# Mutating a minibinder against Gp136

The target is the protein Gp136, or possibly one domain of it.

Target sequence: MSKEIGKQAIVTDHGSRRIKDRLGLSKKIADKVSQKALENGVSHSETKGSFKKYIDALYLKHKKANNIKIYHRKIYLFRNEVLITVLNLPNKYSVVADKLQRIKNQEKEKTKESQ

Its binding site is rich in positive charge. Helices contribute R22, K28, I29, K32, V33 and K36, strands contribute Y71, K74, Y76 and V86, and loops supply L23 through S26, H72 and R73.

The binder is a 74-residue minibinder that meets this site with helices 1 and 3.

Starting design: SLRKEAKKENFDKFNAFYDESESMSADEFRREAKKLIRDLKKLARKKYGVSAEELKEDFEFMKIALEIMLEDKQ

This is the structural model for those sequences.
Amino acid sequence: MSKEIGKQAIVTDHGSRRIKDRLGLSKKIADKVSQKALENGVSHSETKGSFKKYIDALYLKHKKANNIKIYHRKIYLFRNEVLITVLNLPNKYSVVADKLQRIKNQEKEKTKESQ
Amino acid sequence: SLRKEAKKENFDKFNAFYDESESMSADEFRREAKKLIRDLKKLARKKYGVSAEELKEDFEFMKIALEIMLEDKQ
Repeated sequence: MSKEIGKQAIVTDHGSRRIKDRLGLSKKIADKVSQKALENGVSHSETKGSFKKYIDALYLKHKKANNIKIYHRKIYLFRNEVLITVLNLPNKYSVVADKLQRIKNQEKEKTKESQ
Repeated sequence: SLRKEAKKENFDKFNAFYDESESMSADEFRREAKKLIRDLKKLARKKYGVSAEELKEDFEFMKIALEIMLEDKQ
């Protein structure tokens, strides 16, 4: 049974260009933000209802992606740890995404507190 | 558009701040980061006529990136 030592987000030069064009961030900052999205972003399994169906459609459209994270109103499409692209979250999902992020943050704080 | 121009200049300055901040202490970073965000909001309003609310998503991302940078200093 193999054990992951740790996961690092990988932003290629192509992914970096897309992040700069869409978000304005340099590669250095994009690397750091992508790492946070990988670690702390809301995953597909944590979504429900129409939001989950929207993410399902993204997987069908972006067949290389197997690890989609929603973080601060952006959608990070990863294949494992490799960032493929970043999309804008439609405004109609912003409130539910913020709520799910708060729940996830609270669960992480509870886990730290009980350790 | 004026919003796009404001965004470009704000992120150019933010990206330059990142490089300059590598040598800052955590305390200096906190002070300078707050000043940066305030200054970028003023710049957008004064030079481009673009409110902070129009750029709210941009500033939210900047603040997250700043938090990450601060974590690396502690």

Nothing here has been tested at the bench: all structures and effects on binding are a model's predictions. Each variant is made from the best design so far and compared with it.

## Y18L and D72E

The variant with Y18L and D72E ranks far lower. Binder Y18, on helix 1, lies against target K28, I29 and K32, while binder D72, on helix 3, forms a salt bridge with that same K32. Leucine offers less surface and glutamate shifts the charge outward. Either could matter, but no reliable complex is predicted.

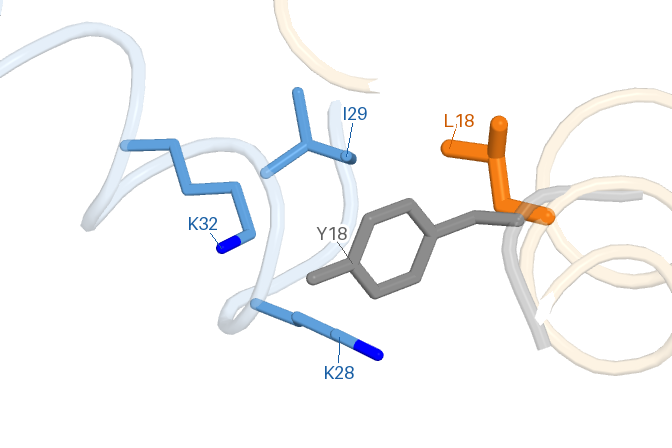
Y18L beside target K28, I29 and K32, with the old side chain gray, the new one orange and target residues blue. The close-ups each come from a single predicted structure, whose polar contacts are dashed; the text goes by what most predictions agree on, which may be fewer bonds.

## E22Q and E71F

Combining E22Q with E71F ranks lower. In the starting design, binder E22 pairs with target K28 and binder E71 with target K36. Neither neutral replacement can form a salt bridge, which may contribute, though the variant's placement is uncertain.

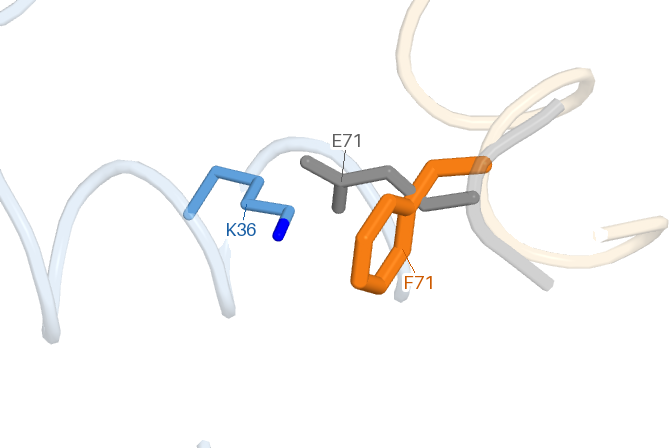
E71F near target K36.

## I68P and E71K

With I68P and E71K, the design ranks lower and has no dependable binding position. Binder I68 rests on target V33 and K36, and proline there probably distorts helix 3. Lysine at binder position 71 also puts a like charge where glutamate attracted target K36.

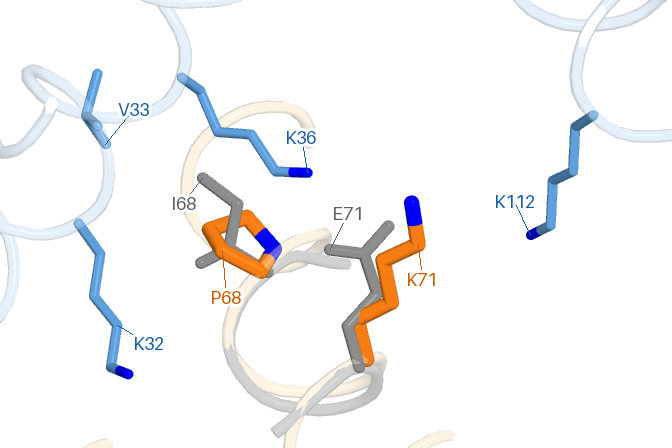
I68P and E71K with target K32, V33, K36 and K112.

## F11Y and A65G

F11Y together with A65G ranks far lower. Binder F11 covers the target loop at L23, G24 and L25, whereas binder A65 only grazes target I29 and V33. Tyrosine adds a hydroxyl, and glycine may loosen helix 3. Without a trustworthy complex, the new contacts are unknown.

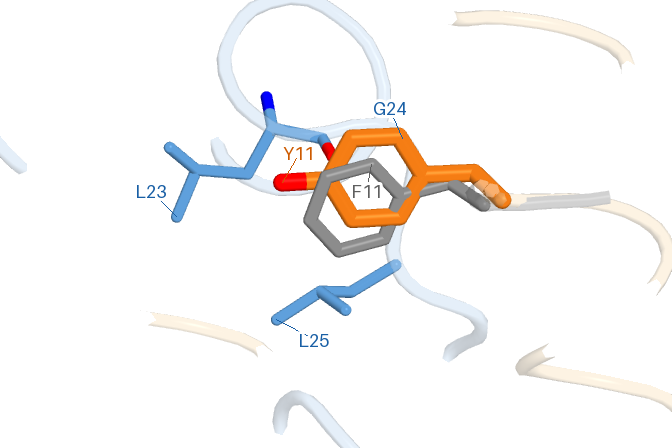
F11Y beside target L23, G24 and L25.

## F11Y and F61Y

Pairing F11Y with F61Y ranks higher. Binder Y11 keeps target G24 and L25 but loses L23. On helix 3, binder Y61 retains the old contact with target L23 and adds K74, whose long hydrocarbon stem suits an aromatic ring. Elsewhere, binder E57 gains a salt bridge with target R22, and binder E67 settles against target H72.

Both mutations carry forward, and neither can take sole credit. Since tyrosine is acceptable at position 11 here, A65G becomes the likelier cause of the previous drop.

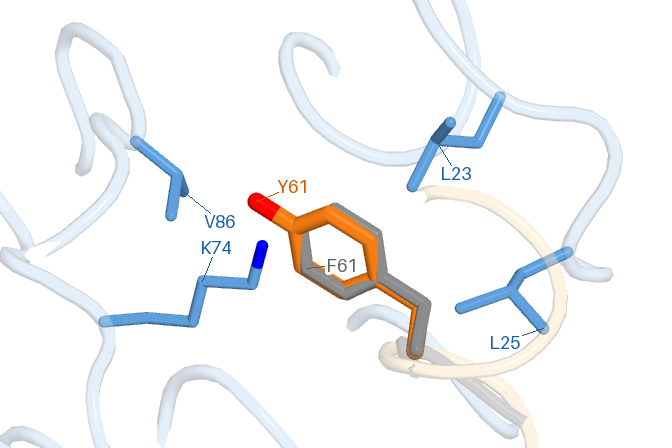
F61Y with target L23, L25, K74 and V86, the old binder overlaid on the new pose.

## L66F and I68D

L66F and I68D give a variant that ranks far lower, with no clear docking. Binder L66 has no lasting target contact, but binder I68 now touches target K32, V33, K36 and Y71. Aspartate might seem suited to the lysines, yet it likely sacrifices nonpolar packing. The bulkier F66 could also disturb the binder's fold.

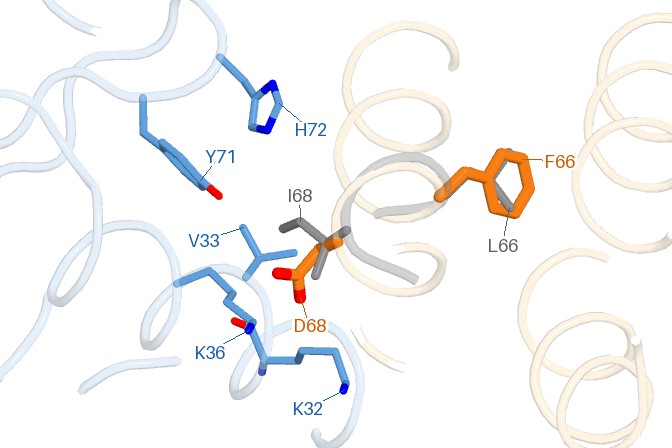
I68D and L66F overlaid on the earlier design's pose, with target K32, V33, K36, Y71 and H72.

## K7E and Y11L

The design ranks far lower with K7E and Y11L. Binder K7 only brushes target R22, so reversing its charge looks harmless or even helpful. Leucine, however, replaces the flat binder ring covering target G24 and L25. That loss is a plausible cause, although the complex is too uncertain to confirm it.

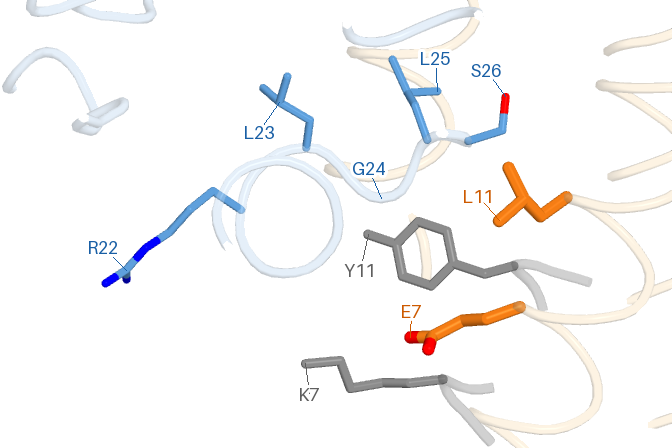
Y11L and K7E beside the target stretch from R22 to S26.

## Y61G and I68Q

Introducing Y61G and I68Q leaves the design ranking far lower, without a credible pose. Glycine removes the binder ring lying on target L23 and K74, and glutamine brings a polar amide toward target V33 and Y71. Both packing points on helix 3 probably suffer.

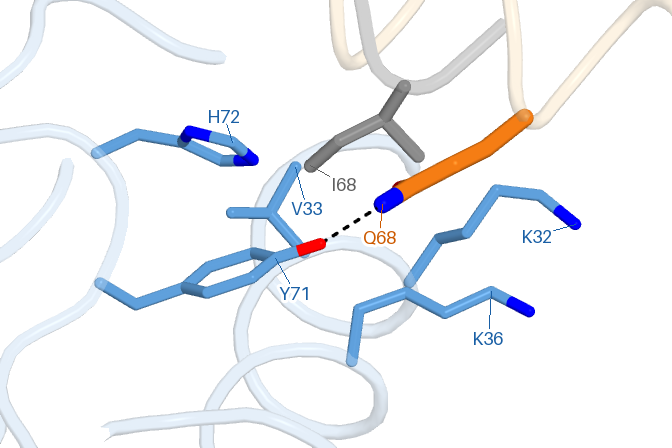
I68Q with target K32, V33, K36, Y71 and H72.

## F14N and I64V

F14N plus I64V ranks far lower. Binder F14 sits on target L25 and I29, a greasy surface poorly matched to small, polar asparagine. Binder I64 meets target H72 and K74, and valine shortens its reach. The first change looks harsher, but no settled complex shows what either does.

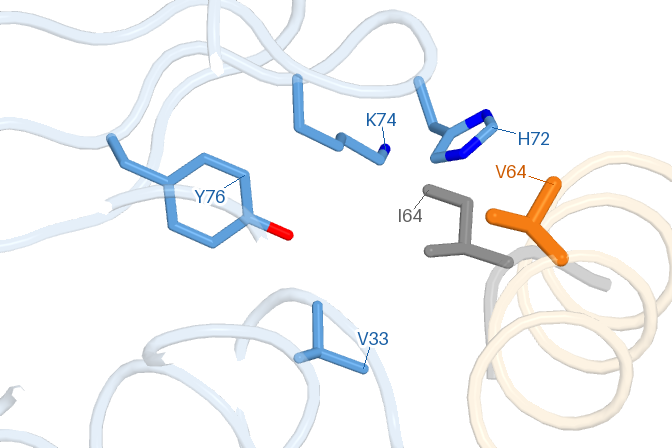
I64V with target V33, H72, K74 and Y76.

## D19E and E57P

A variant carrying D19E and E57P ranks far lower and cannot be placed reliably. Binder D19 forms a salt bridge with target K28, which glutamate could in principle preserve. Proline cannot maintain the bridge from binder E57 to target R22, and may also disrupt helix 3.

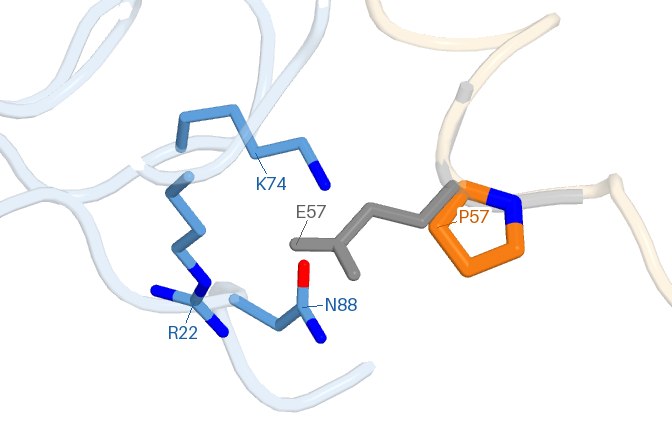
E57P overlaid on the earlier design's pose, with target R22, K74 and N88.

## E22W and I64F

With E22W and I64F, the ranking is far lower. Tryptophan removes binder E22's charge pairing with target K28. Phenylalanine may crowd the space that binder I64 occupies against target H72 and K74, though the doubtful pose leaves this a guess.

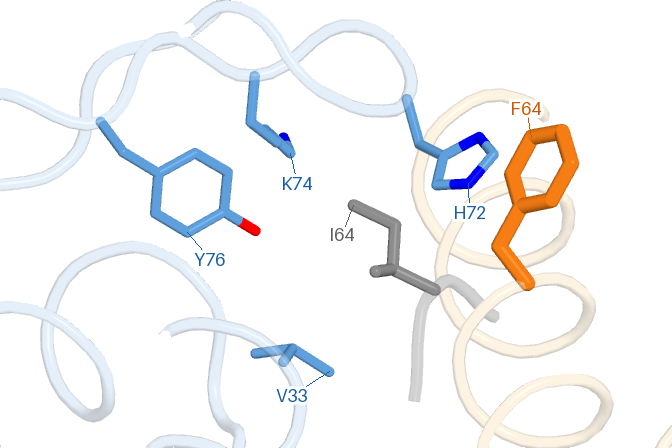
I64F with target V33, H72, K74 and Y76.

## E22Q and I68M

E22Q with I68M ranks lower. Here the new contacts can be read: binder Q22 gives up the salt bridge to target K28 and finds no stable partner. Binder M68 keeps target V33, K36 and Y71 but loses K32. Flexible methionine may fit less snugly than branched isoleucine, but the two effects cannot be separated.

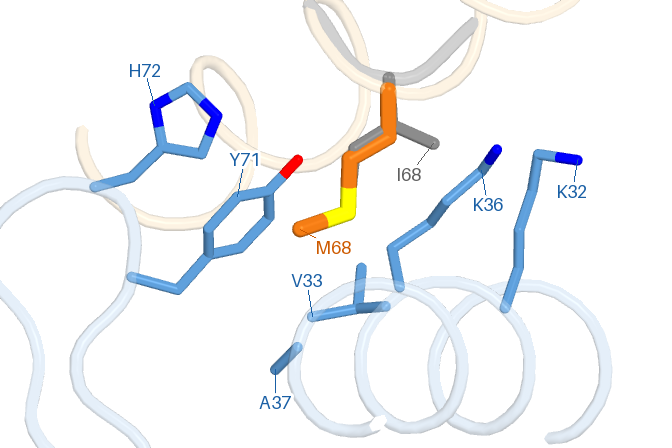
I68M with target K32, V33, K36, A37, Y71 and H72.

## Y61H and I68A

Making Y61H and I68A produces a design that ranks far lower, with an unresolved binding position. Histidine offers target L23 and K74 a smaller, more polar ring, and alanine probably cannot span target K32, V33, K36 and Y71. Both reduce the nonpolar surface of the binder's helix 3.

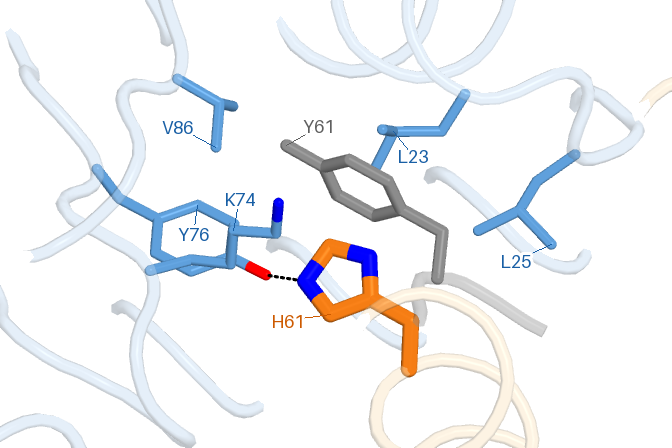
Y61H with target L23, L25, K74, Y76 and V86.

## E67D and I68R

The combination of E67D and I68R ranks far lower. Binder E67 lies against target H72 and hydrogen-bonds to it, and aspartate may fall short. Arginine at binder position 68 brings positive charge toward target K32 and K36. Repulsion is plausible, though no convincing complex emerges.

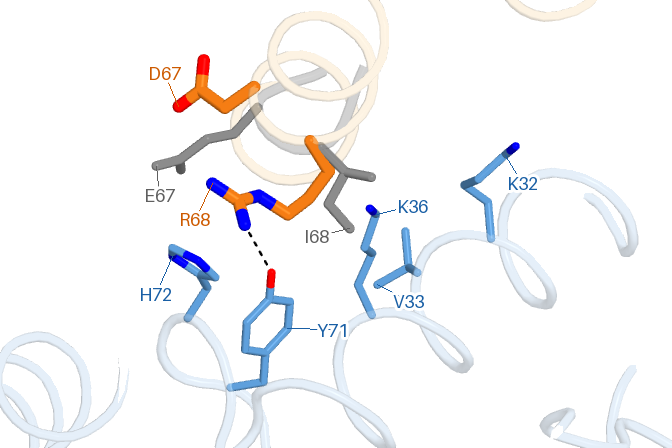
I68R and E67D with target K32, V33, K36, Y71 and H72.

## E57D and E71S

E57D alongside E71S ranks far lower and yields no firm pose. Aspartate retains the charge that binder E57 presents to target R22, with less reach. Serine removes an acid, but binder E71 only skims target Y71 and H72 in the best design so far. These contacts do not readily explain such a large drop.

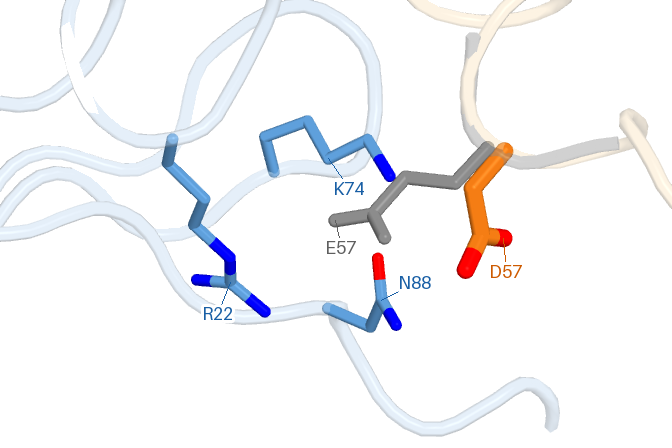
E57D overlaid on the earlier design's pose, with target R22, K74 and N88.

## F14Y and E22D

After F14Y and E22D, the design ranks far lower and its placement is unclear. The added hydroxyl at binder position 14 may be awkward to bury against target L25 and I29. Aspartate also shortens the binder side chain that pairs with target K28, so either mutation could contribute.

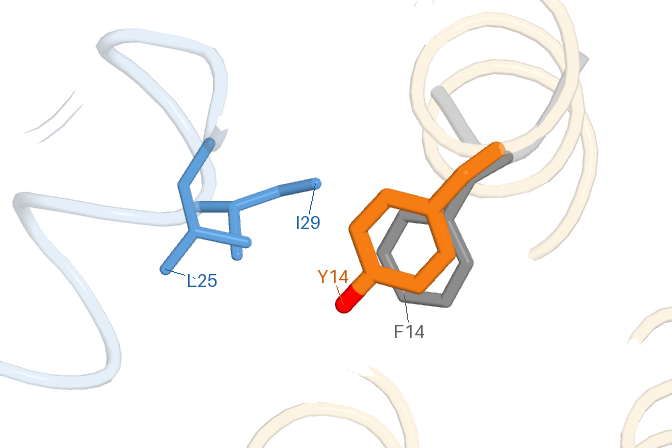
F14Y beside target L25 and I29.

## E22L and Y61W

The variant with E22L and Y61W ranks far higher, and both mutations are kept. Binder L22 loses the salt bridge with target K28 and makes no persistent contact. Binder W61 keeps target L23 and K74 and extends to V86. Nearby, binder I68 trades target K32 for H72, binder M69 gains target I29, and binder E71 hydrogen-bonds to target H72.

The larger ring plausibly fills the site better and reseats helix 3, though leucine may help by stabilizing helix 1. The salt bridge from binder position 22 appears dispensable here, which cautions against blaming earlier drops on its loss alone.

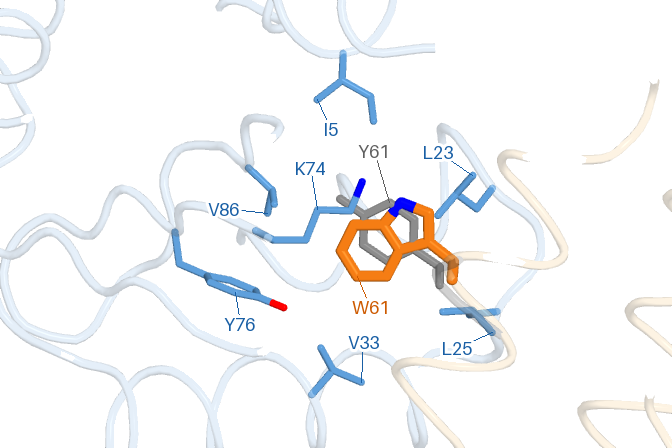
Y61W with target I5, L23, L25, V33, K74, Y76 and V86.

## The resulting design

The best design overall carries F11Y, E22L and F61W relative to the start. It ranks far higher than the starting design, and its interface is predicted with confidence.

Final design: SLRKEAKKENYDKFNAFYDESLSMSADEFRREAKKLIRDLKKLARKKYGVSAEELKEDFEWMKIALEIMLEDKQ

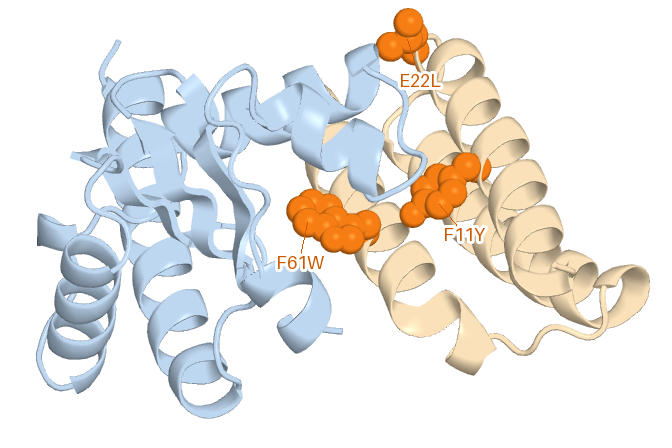
The whole final complex, with the target pale blue, the binder pale orange and side chains that differ from the start as orange spheres.

## What Gp136 wants from a binder

The predictions favor a nonpolar core edged with acids. Because mutations come in pairs, preferences at individual positions remain inferences.

On the binder's helix 1, they favor aromatic rings: Y11 over the target's L23 to L25 loop, F14 on target L25 and I29, and Y18 against target K28, I29 and K32. Binder N15 adds hydrogen bonds to the backbone of target G24 and S26. On helix 3, they favor a large ring at 61, with tryptophan reaching target L23, K74 and V86. Isoleucine suits binder position 64, against target H72 and K74, and position 68, against target V33, K36, Y71 and H72.

Around this core, the final model pairs binder D19 with target K28, binder E60 with target K74, binder E67 with target R73, and binder D72 with target K32 and K36. Binder E67 and E71 also hydrogen-bond to target H72. Binder position 22 need not be acidic.

The predictions argue against proline or glycine in helix 3, smaller side chains in place of the interface rings, and polar or charged residues at binder position 68. Even swaps between aspartate and glutamate deserve caution, since every variant containing one ranks far lower.